# Reshaping a nanobody against a CheW-like protein

The starting design is a 116-residue nanobody modelled against a largely hydrophobic patch on a CheW-like domain-containing protein from Deinococcus.

Target: MTRALLVELAGEALAIPADGARCEVLEAGATTGLPVAAPLLLGLSVIHGRAVPVVNLAHLLGAPGHAGASLHVVIEVQGEAVALPADRTLGLSRLPGVPGGAPIGEALPVPAPDGAGQRLVRPLDPAALVQTLRQHLERV

Starting design: EVQLVESGGGLVQPGRSLTLSCAASGFLSRYQLVGWYRQAPGKQRELVAAIFGGGPVYADSVKGRFTISRDNAKNSIYLQMNSLRPEDTALYYCAARRLFSTNSYWGQGTQVTVSS

Folding the sequences together gives this model.
């Protein structure tokens, strides 16, 4: 079981593995857009003095028209910082360690953050996400 | 495998301007993130400005004063620094990298000192 931050984006509940200081929730800052040839990235933001790529997470969810995410969840994956857009946080939970090799997995139940039962969430696999983004940029 | 060489640093008075240049050996177009960083003594290296596909990104502390530009024909990037302040004093580095890669390529840096 791994600590996870639960978020909502485009009506989907996602679980982001959280390791304390390596997962940070920020208000979404200005983002410089990318050309249409890189649809899995929204662009760059400056976060803590670094240029951080902002993932087009809604596109990965099949909702590419979703806009206006108010939050960025910043995670570090293998020394690379990435920003994950979110509409809101849903609280903390625990995630079983069963990534399926896809950046976003099938829905599974996790303990509800309020302690009252379970909630269906789709787990995010940070390593698979970064590998998918790297391969995406190699093709453009 | 790009080599980067900065130039244009120096000692200037507050309120003055400098232009930094970075000459690259190799195709700078192969790198998604190209830009300028700076490091003051005792501080962490921080982003100043970068160019990425859709246009420039600036640190808040330099917006409106600094302008980054890229000349692909000359394989170079530039940083126009206007209205310089003492807190802009730092070693300025040119950098290039592919996103989601562990390798970044850095120049040796050029010193900018803003002092009366």

Numbering runs sequentially along each chain, without an antibody scheme. In the binder's CDR3, F100 nestles among target P53, E80, V82, V130, L133, R134 and L137. Binder L99 meets target P53 and L137, and binder R97 forms a salt bridge with target E80. In CDR2, F52 covers target L34, G43 and L44, while V57 rests on target T32, L44 and V46. Binder L33 and L47 both lean on target A51.

All structures and outcomes here are computed predictions, not measurements. Each variant is made from, and compared with, the best design so far, called the incumbent.

## V to Y at position 57, Y to F at position 58

Problem: Characterise the binding outcome of these swaps.

Solution: Impaired binding is predicted. Binder V57 sits against target T32, L44 and V46, while Y58 only grazes that V46. The variant cannot be placed reliably. Tyrosine may crowd the valine's site, but the swaps are not tested separately.

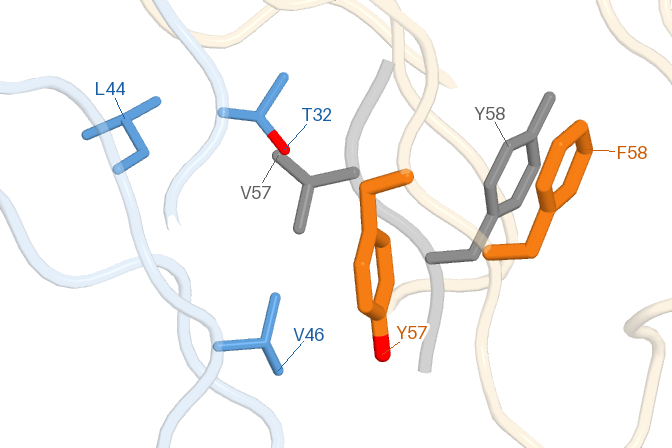
V to Y at position 57 and Y to F at 58 (old side chains gray, new orange), with target T32, L44 and V46 (blue). Only one of the repeated predictions is pictured each time, with dashes for its possible hydrogen bonds; the text counts only contacts that most of the models share.

## F to R at position 52

Problem: Is this swap likely to hurt the interaction?

Solution: Yes, it is predicted to hurt. The ring covers target L34, G43 and L44, and with arginine no dependable pose emerges. A charge probably suits this oily surface poorly.

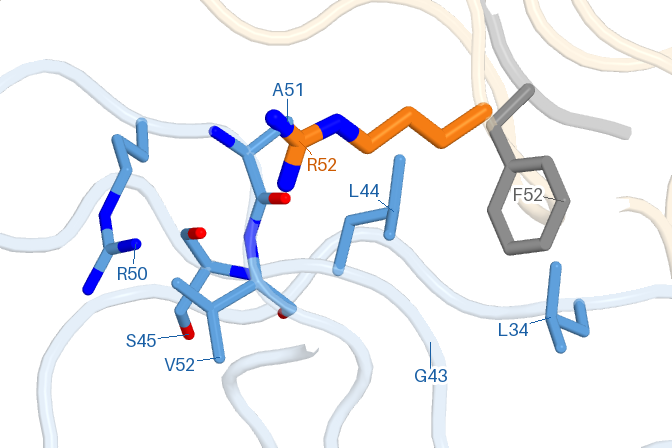
F to R at position 52, overlaid on the earlier pose, with target L34, G43 and L44.

## G to A at position 55, P to A at position 56

Problem: How do these swaps affect the bound state?

Solution: It is predicted to be stabilised, and both are kept. Binder A55 brushes target G33 and L34 as well as T32, while position 56 still skims target T32. Binder L99 loses target P53. These small changes do not clearly explain the gain.

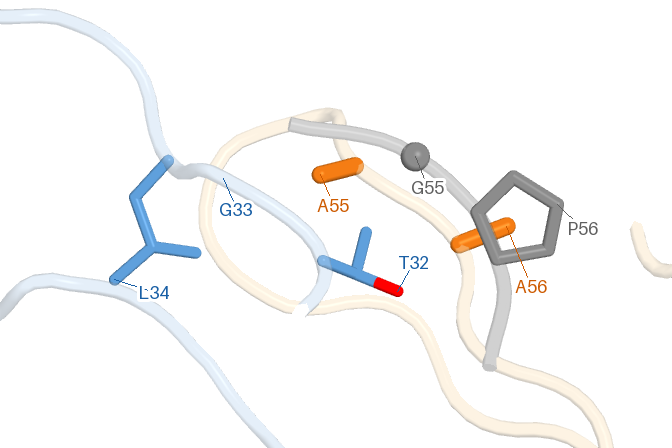
G to A at position 55 and P to A at 56, with target T32, G33 and L34.

## V to A at position 57, R to K at position 97

Problem: Up, down or flat: binding after these swaps?

Solution: Down, in the prediction. Lysine keeps the salt bridge to target E80, but alanine trades valine's snug fit on target T32 and L44 for glancing contact. Either swap could contribute.

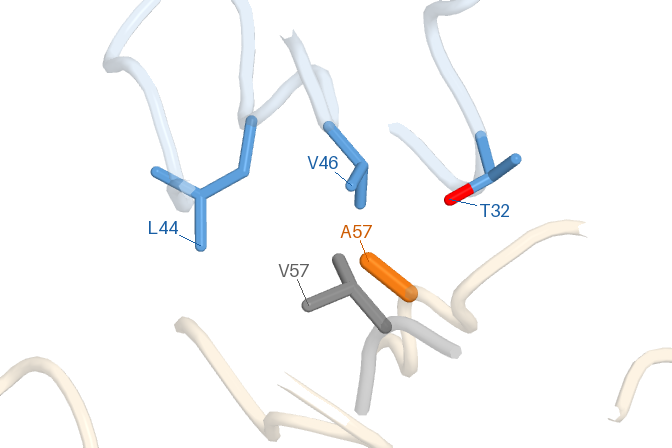
V to A at position 57, with target T32, L44 and V46.

## A to P at position 56, V to P at position 57

Problem: Would the nanobody bind better or worse with these prolines?

Solution: Worse, as modelled. Binder A56 skims target T32 and V57 presses on target T32 and L44, but the variant's placement is uncertain. Consecutive prolines may constrain the backbone unfavourably.

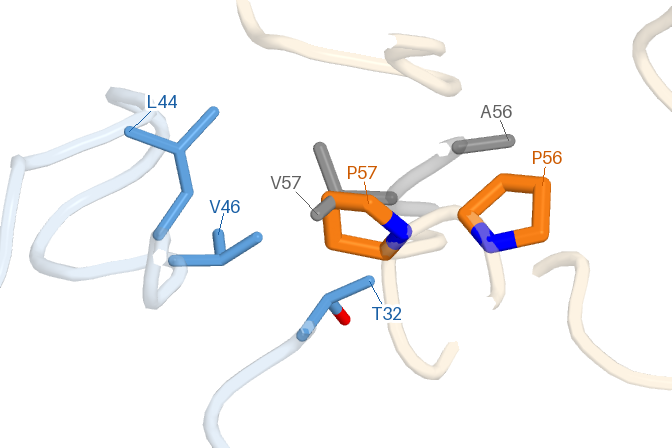
A to P at position 56 and V to P at 57, with target T32, L44 and V46.

## G to L at position 53

Problem: How does this swap alter recognition of the target?

Solution: Predicted recognition improves greatly, giving a new incumbent. Glycine scarcely reaches target P35, whereas leucine settles against target L34 and V140, plausibly burying more hydrophobic surface. Binder V57 also regains target V46, and binder L99 regains target P53.

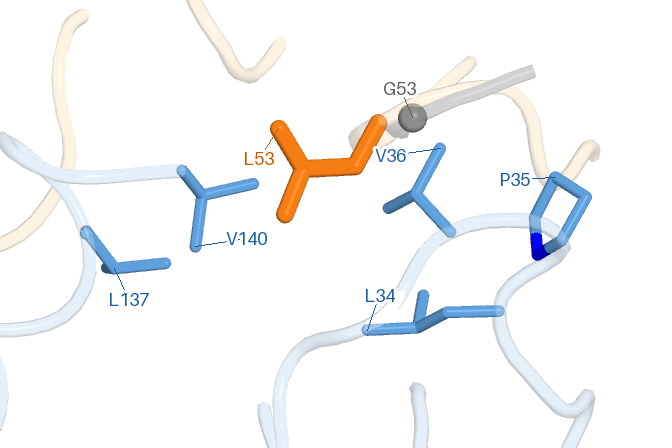
G to L at position 53, with target L34, P35 and V140.

## G to Y at position 54, A to D at 56, R to H at 97, F to M at 100

Problem: Characterise binding after these swaps.

Solution: Severely impaired binding is predicted, with no trustworthy pose. Binder G54 and A56 make only faint contacts, but R97 pairs with target E80 and F100 fills a broad hydrophobic site. Losing that ring may be costly, though no swap is isolated.

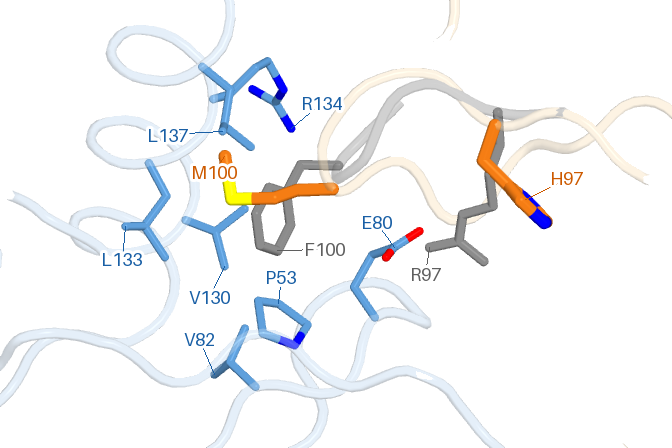
R to H at position 97 and F to M at 100, overlaid on the earlier pose, with target E80, V82, L133 and L137.

## N to R at position 103, S to M at position 104

Problem: Are these swaps likely to harm the interaction?

Solution: No, they are predicted to help, and both carry forward. Neither position holds a steady target contact before or after. Binder F100 gains target P53, so the effect may be indirect, through the shape of CDR3.

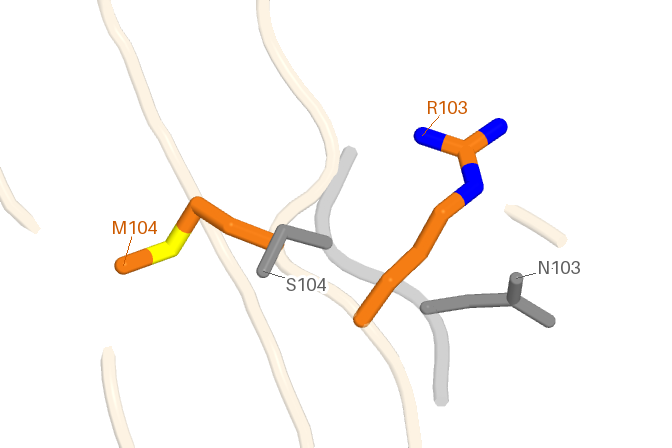
N to R at position 103 and S to M at 104, with no target residue near enough to draw.

## F to A at position 52

Problem: What does this swap do to the bound state?

Solution: It is predicted to be strongly destabilised. The ring now spans target L34, L41, L44 and L137, of which alanine keeps only L44. Binder L53 moves from target V36 and V140 to L34 and L137, apparently without making up the loss in this background.

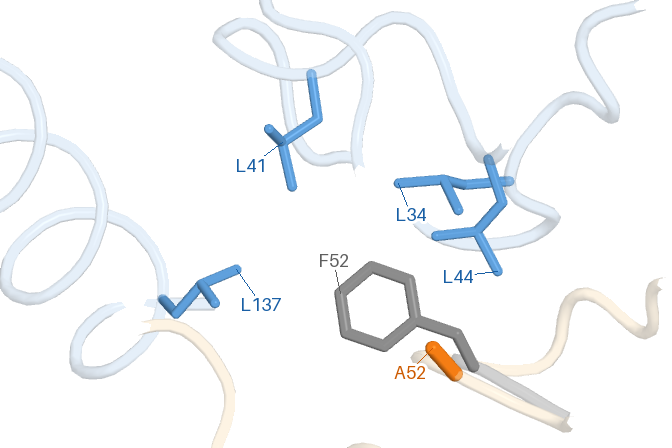
F to A at position 52, with target L34, L41, L44 and L137.

## R to K at position 97

Problem: Up, down or flat: binding after this swap alone?

Solution: Sharply down, as computed. The salt bridge to target E80 survives, so charge does not explain it. Binder F100 loses target P53 and binder L53 trades target V140 for L34, suggesting a wider adjustment.

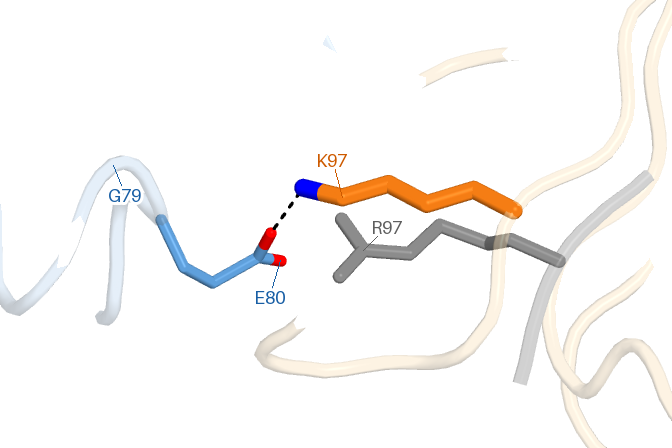
R to K at position 97, with target G79 and E80.

## F to Y at position 52, V to L at position 57

Problem: Would this variant bind better or worse?

Solution: Far worse, the prediction says, and its pose is unresolved. Binder F52 lies among target leucines, where a hydroxyl may be unwelcome. Leucine may also fit target T32, L44 and V46 less neatly than valine.

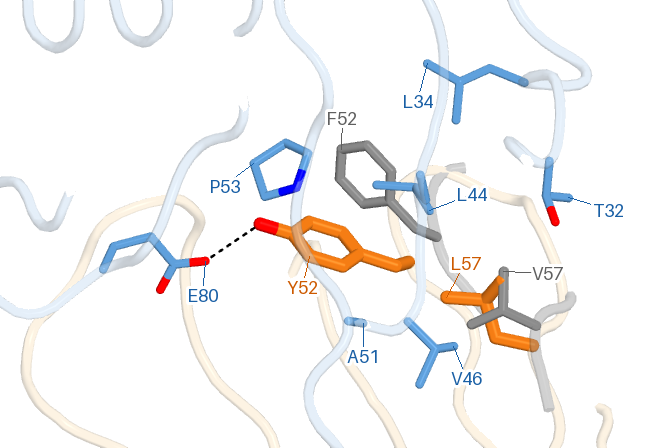
F to Y at position 52 and V to L at 57, with target T32, L34, L44 and V46.

## L to H at position 53, A to G at 55, V to I at 57, Y to F at 58

Problem: How do these swaps change recognition?

Solution: Predicted recognition worsens greatly. The pose shifts: position 53 loses target V140, position 55 loses target L34, and position 57 leaves target L44 and V46. Binder L47 also loses its backbone hydrogen bond to target G49. No single swap can be blamed.

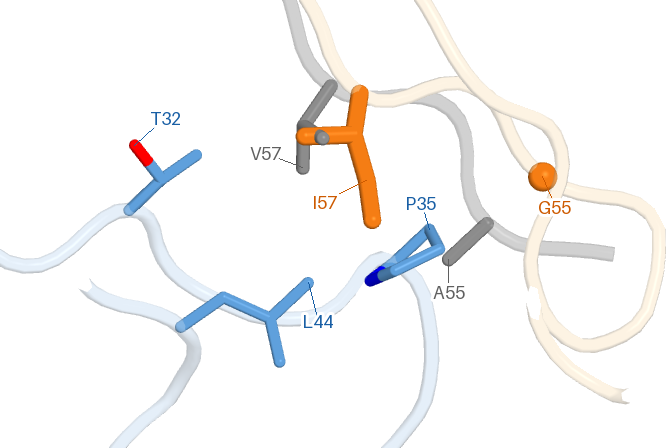
A to G at position 55 and V to I at 57, with the old binder overlaid on the new pose beside target T32, P35 and L44.

## Q to E at position 32, F to A at 52, A to G at 55, R to Q at 97

Problem: Characterise this variant's binding outcome.

Solution: Improved binding is predicted, and it becomes the incumbent. Binder E32 and Q97 make no steady contact, so the salt bridge goes, and binder A52 keeps only target L44. Binder G55 merely skims the surface. However, binder L33 gains target A51, binder L53 gains target L34, and binder F100 gains target L41.

Neighbours thus seem to cover ground the ring vacates. Since the same swap at position 52 fares badly alone, its effect appears to depend on the accompanying changes.

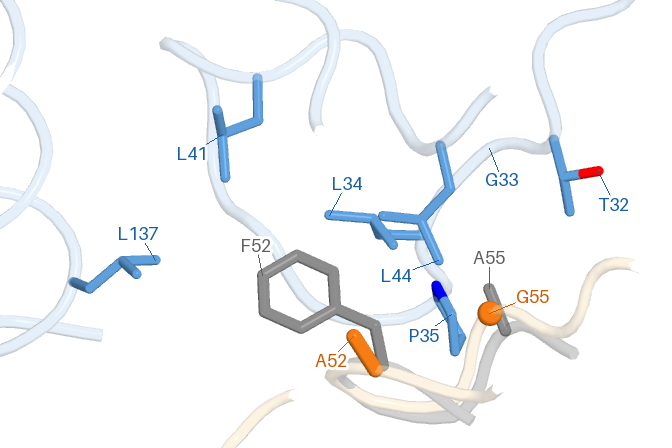
F to A at position 52 and A to G at 55, with target L34, L41, L44 and L137.

## G to M at position 54

Problem: How does the bound state respond to this swap?

Solution: It is destabilised in the model. Glycine only grazes target P35, while methionine lies across target L34, P35, G43 and L44. Despite new hydrogen bonds elsewhere, binder L53 loses target L34 and binder T102 loses its hydrogen bond to target R50. Methionine may be competing with its neighbour for space.

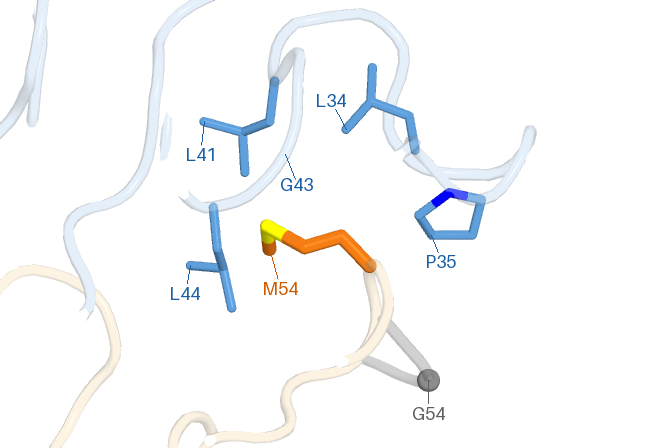
G to M at position 54, with the old binder overlaid on the new pose beside target L34, P35, G43 and L44.

## V to W at position 57

Problem: Up, down or flat: binding with tryptophan here?

Solution: Far down, by prediction. Valine contacts target L44 and V46, but tryptophan keeps only the latter. Binder L47 loses target G49 and binder L99 loses target L137, suggesting the ring is too bulky.

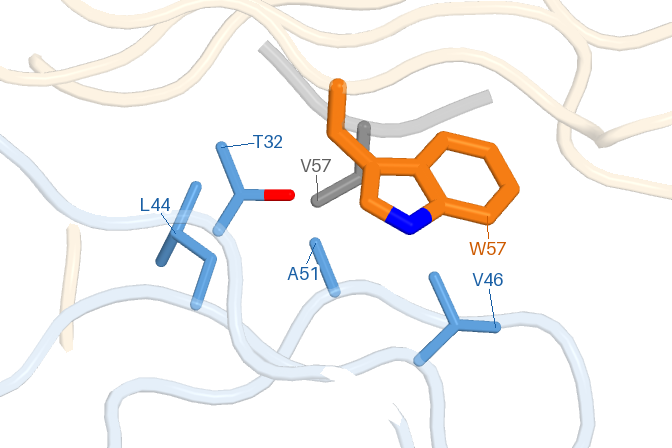
V to W at position 57, with target L44 and V46.

## A to P at position 52, L to N at 53, G to A at 55, Q to K at 97

Problem: Would binding be better or worse after these swaps?

Solution: Much worse binding is expected, with no reliable placement. Binder A52 and L53 cover target L44 and L34. Proline may distort the loop, and polar asparagine may replace leucine poorly, but the causes cannot be separated.

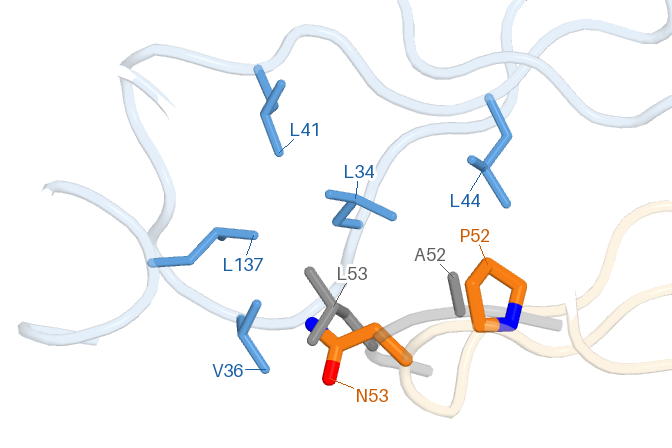
A to P at position 52 and L to N at 53, overlaid on the earlier pose, with target L34, V36 and L44.

## L to V at position 33, A to H at position 52

Problem: How does this pair alter recognition?

Solution: Predicted recognition worsens sharply. Position 33 still meets target A51, but position 52 switches from target L44 to L34. Binder V57 loses target L44 and V46, which may outweigh new CDR3 contacts with target R50 and A51.

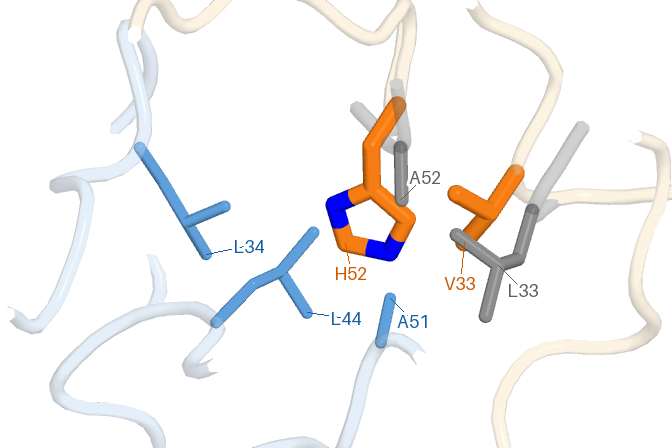
L to V at position 33 and A to H at 52, with target L34, L44 and A51.

## The best design and what this target favours

The best design, predicted to bind far better than the start, carries E32, A52, L53, A56, Q97, R103 and M104, with position 55 back to glycine.

Final design: EVQLVESGGGLVQPGRSLTLSCAASGFLSRYELVGWYRQAPGKQRELVAAIALGGAVYADSVKGRFTISRDNAKNSIYLQMNSLRPEDTALYYCAAQRLFSTRMYWGQGTQVTVSS

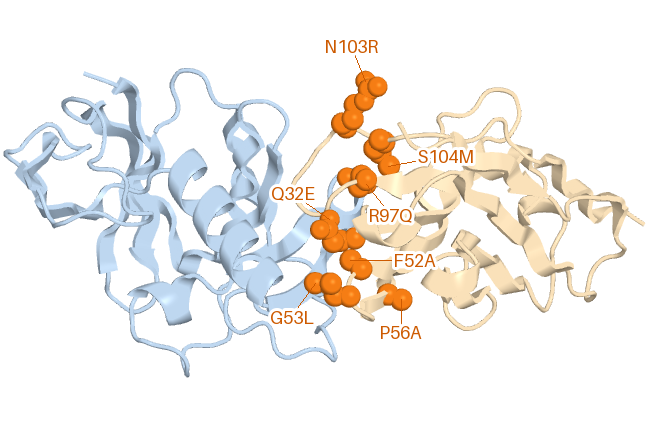
The final complex, with the target pale blue, the binder pale orange and side chains that differ from the start as orange spheres.

The predictions favour a mainly hydrophobic interface. In CDR3, F100 sits among target L41, P53, V82 and the V130 to L137 helix, with L99 alongside, though neither is tested alone. Binder T102 hydrogen-bonds with target R50 and G79, and binder M104 rests on target R50. Binder L33 and L47 add nonpolar contact with target A51 and V46.

In CDR2, the predictions favour leucine at 53 against target L34, compact valine at 57 against target L44 and V46, and small residues at 54 to 56. Position 52 suits phenylalanine or, with suitable accompanying swaps, alanine, and in that combination the salt bridge from 97 is dispensable. Every variant that replaces V57, puts a polar or charged side chain at 52 or 53, or places lysine at 97 is predicted to fare worse, making these the changes to avoid.